Substitutions in a minibinder against a Yersinia bercovieri gp53-like protein

A tryptophan sat on one strand of the binding site, among isoleucines, leucines and threonines, with a phenylalanine and an arginine on a nearby loop. The site belonged to a gp53-like domain-containing protein from Yersinia bercovieri, and the binder was a 67-residue minibinder with three helices. Every structure and outcome here was computed, and none was checked by experiment.

Target sequence, possibly one domain of the protein: MMSLFAKRSFTGHDYIRIPDVPGGLIIQWGVTPNYLTNTIGVTSWSHSLPIPFPSARLGGTTTAMGTSSPLSSAANLAGVPNLSGPVSVVGGSVQNARNDQSVAITYIVIGY

Starting binder: DESLEEVILDFLKSGGNSKEDREEFIKKVFKVLEEEDDDDDDDEELKLNFAYRLYQALMIYIAYINQ

Backbone model:
Amino acid sequence: MMSLFAKRSFTGHDYIRIPDVPGGLIIQWGVTPNYLTNTIGVTSWSHSLPIPFPSARLGGTTTAMGTSSPLSSAANLAGVPNLSGPVSVVGGSVQNARNDQSVAITYIVIGY
Amino acid sequence: DESLEEVILDFLKSGGNSKEDREEFIKKVFKVLEEEDDDDDDDEELKLNFAYRLYQALMIYIAYINQ
């Protein structure tokens, strides 16, 4: 009777805890739904995490992906800032040179 | 047959500052992803991208704890 590892979703949303105790490291990842960028300027986005960080979100990486055009001009403007206290979202901003680009955001965030 | 948890813990113990540690970590994460995805070699670029982004996130954590 060997336990079966639960499959993690590396193309969807998931997380890992190391170790699974208060104050342990939490790493979460996912891909957001598509956003349509606005004409000229900055589009803000926010997305719920698989689980909340109980104490802080320390940072992470995000990458914008064009999903409707062969060559998206969208770019991430900022990294994932450190936030103390409970945090249940990841968010950021994308800058675009064209309106109506469909953009999804891939993220990996770390905290505790 | 290392789990993702073990690969991450070993990397954190190494301190993560050498090119050799980075390359070993990315290779091991990629191997974990290959084992959990039985039949989709078309996702190789996505798996390598995930491994590299995970490395970058861990370097943020290492920098935080070493301040």

In the starting model, the binder's first and third helices made most of the contacts. Each mutant was built on the working design, meaning the best one so far, and compared with it. Substitutions always refer to the binder.

Mutant 1. Phe50Asp/Arg53Tyr/Tyr64His changed three positions along the third helix. Phe50 had rested against the target's Phe10, Trp29 and Ile108, Arg53 against its Ile108, and Tyr64 against its Leu58. In this binder, the trio was predicted to reduce binding sharply. The mutant could not be placed reliably on the target, so there were no new contacts to read. I suspected Asp50, since a carboxylate is costly to bury among nonpolar side chains, but the three effects could not be separated.

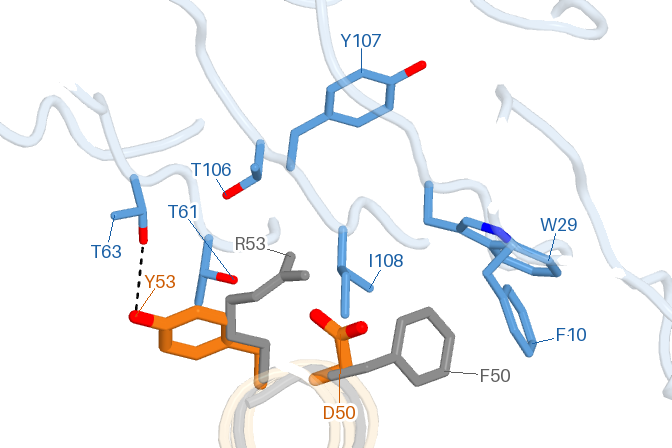
Arg53Tyr and Phe50Asp near the target's Phe10, Trp29, Thr61 and Ile108, with old side chains in gray, new ones in orange and target residues in blue. Throughout, dashed lines are the polar contacts of just the one model drawn; the text follows the consensus of the predictions, so the two can differ.

Mutant 2. Leu4Met/Leu12Met/Leu54Ser replaced three leucines. Leu4 had touched the target's Phe10 and Ile16, Leu12 had grazed its Leu25, and Leu54 had covered its Ile27 and Ile108. The binder with these substitutions fell far behind the working design in predicted binding, and its position on the target became uncertain. Methionine keeps much of leucine's character, so the small, polar Ser54 seemed the likeliest cause, though it was never tested alone.

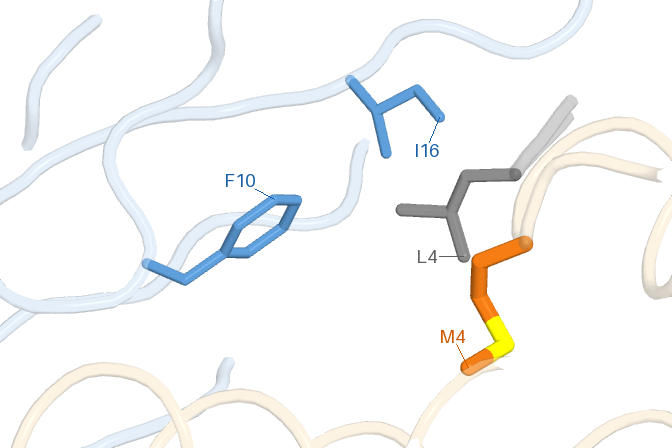
Leu4Met overlaid on the working design's pose, beside the target's Phe10 and Ile16.

Mutant 3. Glu5Gln/Leu12His/Tyr64Pro altered both ends of the binder. Glu5 had formed a salt bridge with the target's Arg8 and lain against its Ile16 and Ile18, while Leu12 had brushed the target's Leu25 and Tyr64 had met its Leu58. On a quick computed pass, the combination seemed to hurt binding badly. No dependable complex emerged. Glutamine lacks the charge for a salt bridge, histidine is more polar than leucine, and proline disrupts helices, so any of them could have contributed.

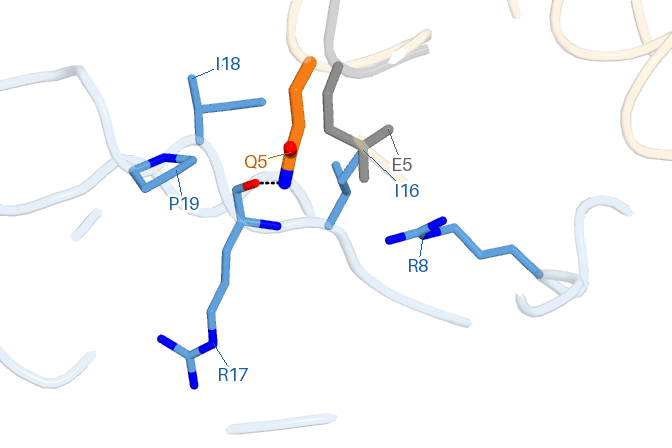
Glu5Gln with the target's Arg8, Ile16 and Ile18.

Mutant 4. Asp37Ser changed a residue in the acidic loop between the second and third helices, where the aspartate had made no consistent contact with the target. The substitution left predicted binding about the same. Serine made no lasting contact either, which probably explained why removing this charge mattered so little. The starting sequence remained the working design.

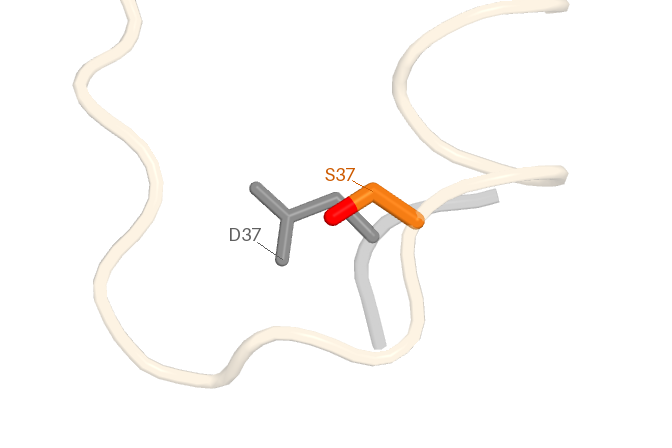
Asp37Ser, with no target residue close enough to be drawn.

Mutant 5. Leu33Pro was in the second helix, where the leucine had leaned on the target's Phe10. The proline mutant was predicted to underperform the working design by a wide margin, and it had no trustworthy docked arrangement. Proline has no backbone NH for a helical hydrogen bond, so it may have distorted the helix as well as removing the leucine contact.

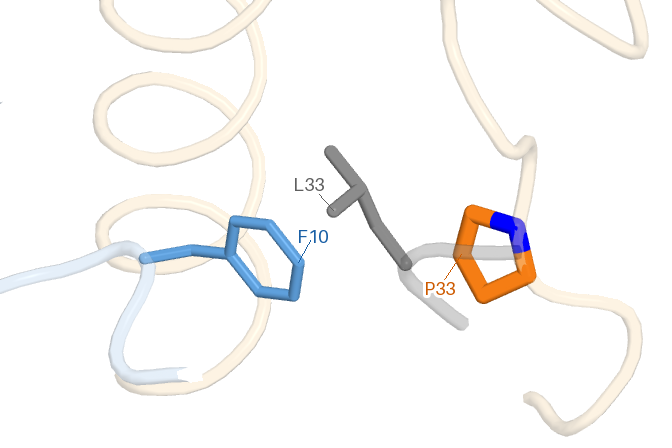
Leu33Pro overlaid on the working design's pose, next to the target's Phe10.

Mutant 6. Tyr61Phe removed the hydroxyl from a third-helix ring that had sat against the target's Leu25, Leu58 and Ile110. In the prediction, this seemed to hurt binding. Phenylalanine kept the same partners, while the binder's Ala57 gained contact with the target's Ile108 and the binder's Ile60 lost the target's Gly59. Those small shifts did not clearly explain the drop, but the result suggested that the hydroxyl was useful.

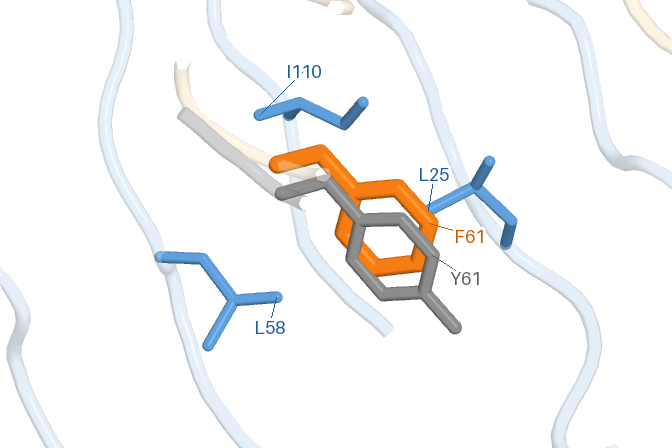
Tyr61Phe among the target's Leu25, Leu58 and Ile110.

Mutant 7. Glu5Asp shortened the side chain that had paired with the target's Arg8 and touched its Ile16 and Ile18. In this binder, the substitution reduced predicted binding. Aspartate retained only the Ile18 contact, and the salt bridge was gone. Because the charge was unchanged, the likely problem was reach: glutamate's extra methylene both carried the carboxylate to the arginine and offered some nonpolar surface to the isoleucines.

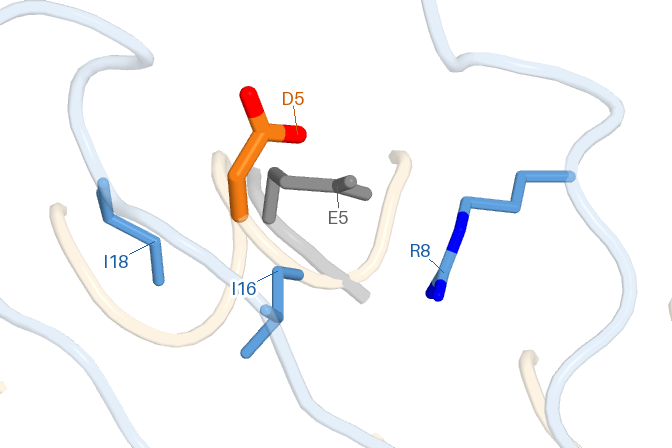
Glu5Asp beside the target's Arg8, Ile16 and Ile18.

Mutant 8. Leu58Phe enlarged a third-helix residue that had only skimmed the target's Leu25, Ile27 and Ile110. The binder with Phe58 was predicted to bind less well than the working design. The ring made firmer contact with all three, and the binder's Ala57 reached the target's Ile108. However, the binder's Ile8 and Leu54 both lost the target's Ile27, and its Ile60 lost the target's Gly59. The ring apparently won its contacts by displacing its neighbors.

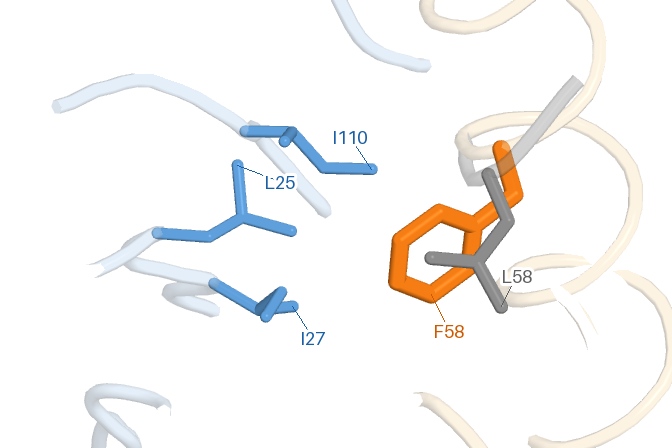
Leu58Phe with the target's Leu25, Ile27 and Ile110.

Mutant 9. Gln56Lys put a positive charge where glutamine had rested on the target's Thr61. The computed result looked roughly binding-neutral. Lysine kept only a glancing contact with the threonine, so close packing here probably contributed little. The working design was still the starting sequence.

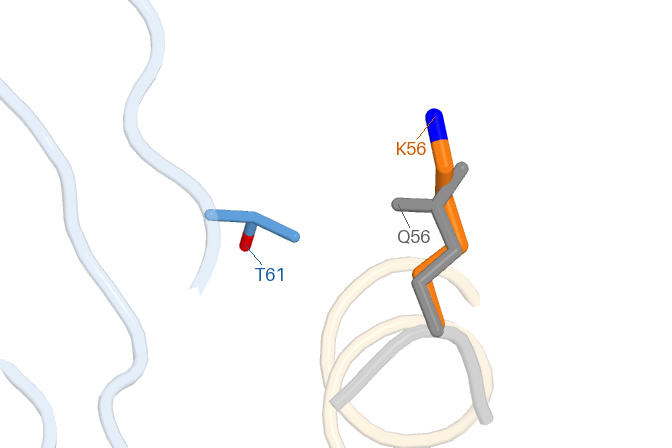
Gln56Lys next to the target's Thr61.

Mutant 10. Leu58Val shrank the binder's leucine that had lightly touched the target's Leu25, Ile27 and Ile110. In this binder, the substitution was predicted to boost binding, and the mutant became the working design. Valine itself only grazed the target's Ile27, but the binder's Ile60 gained contact with the target's Ile110. Together with the phenylalanine result, this suggested that a compact side chain let the third helix settle more comfortably against the strands.

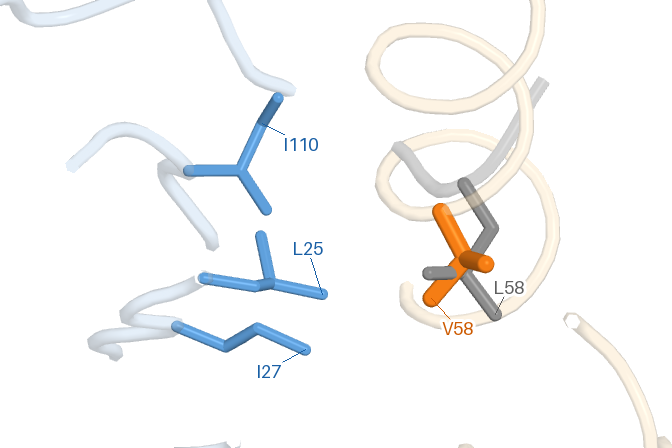
Leu58Val with the target's Leu25, Ile27 and Ile110.

Mutant 11. Glu5Ile/Asn49Asp/Tyr61Leu was built on the Val58 design. There, Glu5 had bridged to the target's Arg8 and Asn49 had just reached its Thr63. Tyr61 had contacted the target's Val21, Leu25 and Ile110 and hydrogen-bonded to the backbone of its Pro22. The mutant trailed the working design badly in predicted binding, and no credible binding mode was found. Isoleucine could not make the salt bridge, nor leucine the hydrogen bond. Both losses fitted the earlier single substitutions at those positions, although their shares here were unknown.

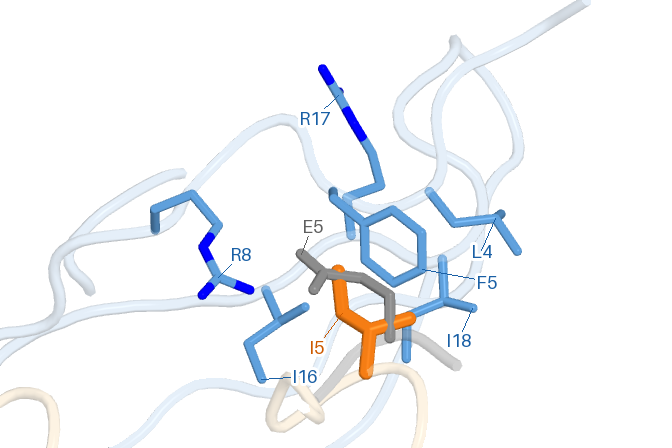
Glu5Ile near the target's Phe5, Arg8, Ile16 and Ile18.

Mutant 12. Ala57His placed a ring where a methyl group had met the target's Ile108. The prediction indicated that this hurt binding severely. Histidine touched the target's Gly60, Thr61, Ile108 and Ile110, with hydrogen bonds to the backbones of Thr61 and Ile108 and to the Thr61 side chain. Meanwhile, the binder's Phe50, Gln56 and Ile60 lost the target's Ile108, Thr61 and Gly59, respectively. My reading was that a bulky, polar residue had been wedged into a tight spot, and its hydrogen bonds did not repay the disturbance along the helix.

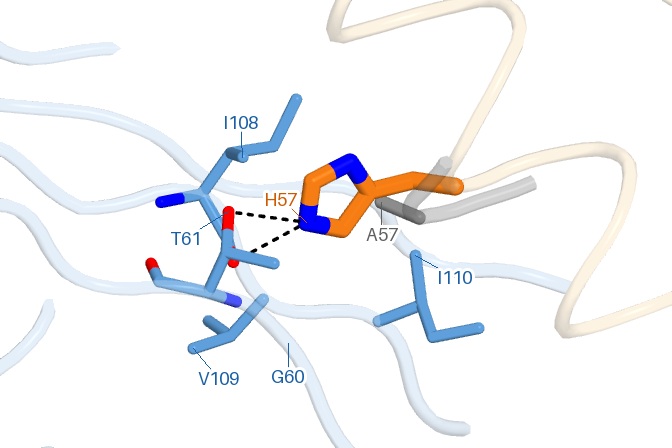
Ala57His against the target's Gly60, Thr61, Ile108 and Ile110.

Mutant 13. Leu4Met/Glu5Phe/Phe50Lys changed Leu4, which had lain on the target's Ile16, and Glu5, the partner of its Arg8. It also replaced Phe50, which had nestled against the target's Phe10, Trp29 and Ile108. These substitutions greatly reduced predicted binding and left the binder's placement unresolved. Losing the salt bridge and putting a charge into the aromatic cluster were both plausible causes. Met4 had now appeared twice, but only alongside harsher changes, so its own effect stayed unknown.

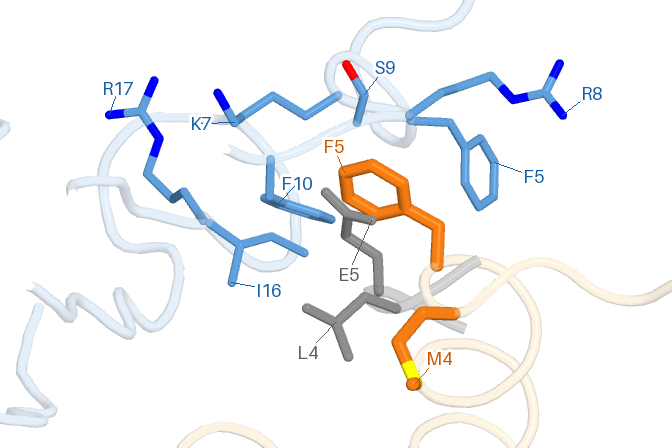
Glu5Phe and Leu4Met near the target's Arg8, Phe10 and Ile16.

Mutant 14. Arg53Asp reversed the charge of a residue that, in the working design, had touched the target's Thr63 and Ile108 and hydrogen-bonded to its Thr106. The binder with Asp53 roughly matched the working design in predicted binding. Aspartate lay against the target's Thr61 and Ile108 without that hydrogen bond. These target partners were all uncharged, which may be why either sign was tolerated. Arg53 was retained.

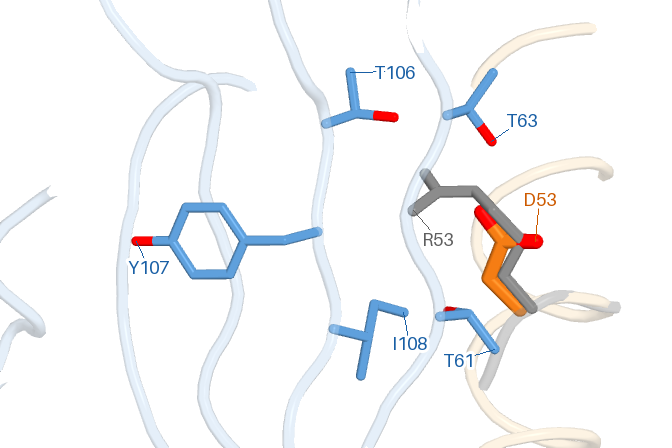
Arg53Asp with the target's Thr61, Thr63, Thr106 and Ile108.

Mutant 15. Leu9Phe/Val58Ile/Tyr64Ile put nonpolar residues at three positions. Leu9 had touched the target's Ile18, Val58 had skimmed its Ile27, and Tyr64 had contacted its Leu58 and Tyr112, with a hydrogen bond to the latter. The set seemed about binding-neutral in the prediction and was not carried forward. Phe9 reached the target's Ile18, Asp20 and Val21, Ile58 sat more firmly on its Ile27, and Ile64 kept only its Leu58. The binder's Ile8 also gained the target's Ile16, while Gln56 lost the target's Thr61. Gains and losses may have cancelled, or each may simply have been small.

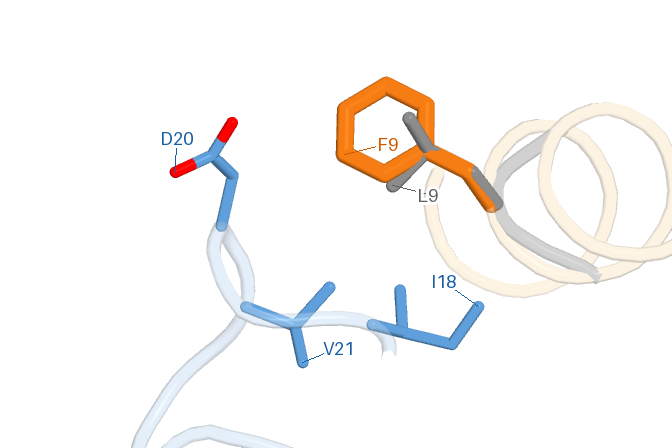
Leu9Phe beside the target's Ile18, Asp20 and Val21.

Mutant 16. Leu46Phe/Ala63Asn/Tyr64His changed both ends of the third helix. Neither Leu46 nor Ala63 had touched the target consistently, whereas Tyr64 had rested on its Leu58 and Tyr112 and hydrogen-bonded to that tyrosine. In this binder, the trio boosted predicted binding and was kept. Phe46 made new contacts with the target's Phe10 and Thr11, Asn63 made no stable contact, and His64 kept only the target's Leu58. Extra aromatic packing around Phe10 was an attractive explanation, but no mutant isolated it. The result also suggested that His64 alone had not caused the drop in mutant 1.

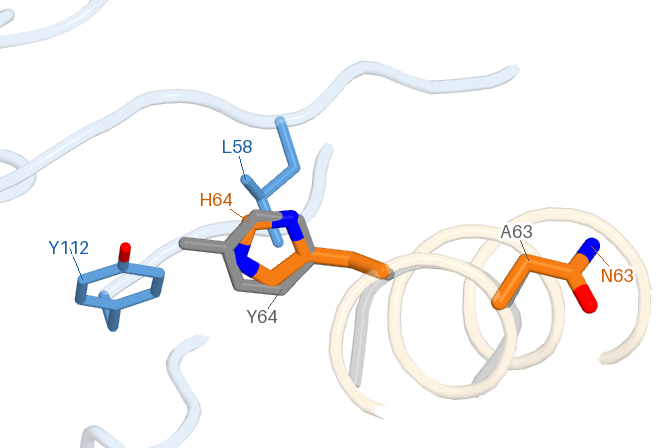
Tyr64His and Ala63Asn, with the target's Leu58 and Tyr112.

The best design overall was mutant 16, carrying Leu46Phe/Leu58Val/Ala63Asn/Tyr64His. It was predicted to bind better than the starting binder, and its interface was modelled with confidence.

Final binder: DESLEEVILDFLKSGGNSKEDREEFIKKVFKVLEEEDDDDDDDEEFKLNFAYRLYQAVMIYINHINQ

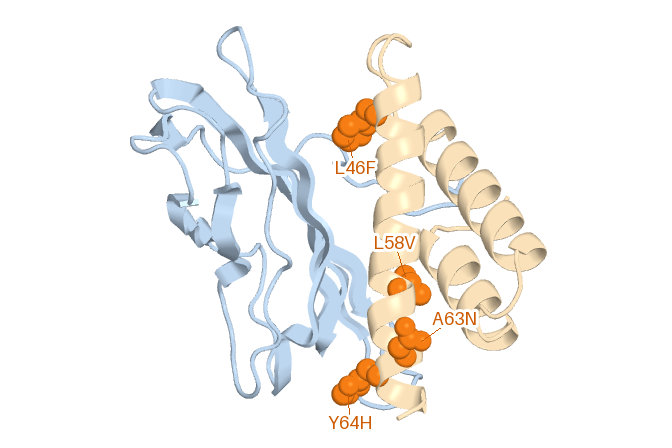
The whole final complex, with the target in pale blue, the binder in pale orange and the side chains that differ from the start as orange spheres.

The predictions favored a largely nonpolar binding face with two polar anchors. The binder's Leu4, Leu33, Phe46 and Phe50 gathered around the target's Phe10, with Phe50 also reaching its Trp29. The binder's Ile8, Leu9, Leu54 and Ile60 covered the target's strand isoleucines. One anchor was Glu5, long enough to reach the target's Arg8. The other was Tyr61, which combined ring packing with a hydrogen bond to the target's Pro22 backbone.

Near the target's Ile27, Ile108 and Ile110, the predictions favored compact side chains: alanine at binder position 57 and valine at 58. Larger rings there added contacts yet lowered predicted binding. Binder positions 37, 53 and 56 tolerated the changes tried, as did 64 with isoleucine or histidine in combinations. The predictions argued against shortening Glu5, removing the Tyr61 hydroxyl or putting proline in a helix, and, on the weaker evidence of combined substitutions, against charged or polar residues at binder positions 50 and 54.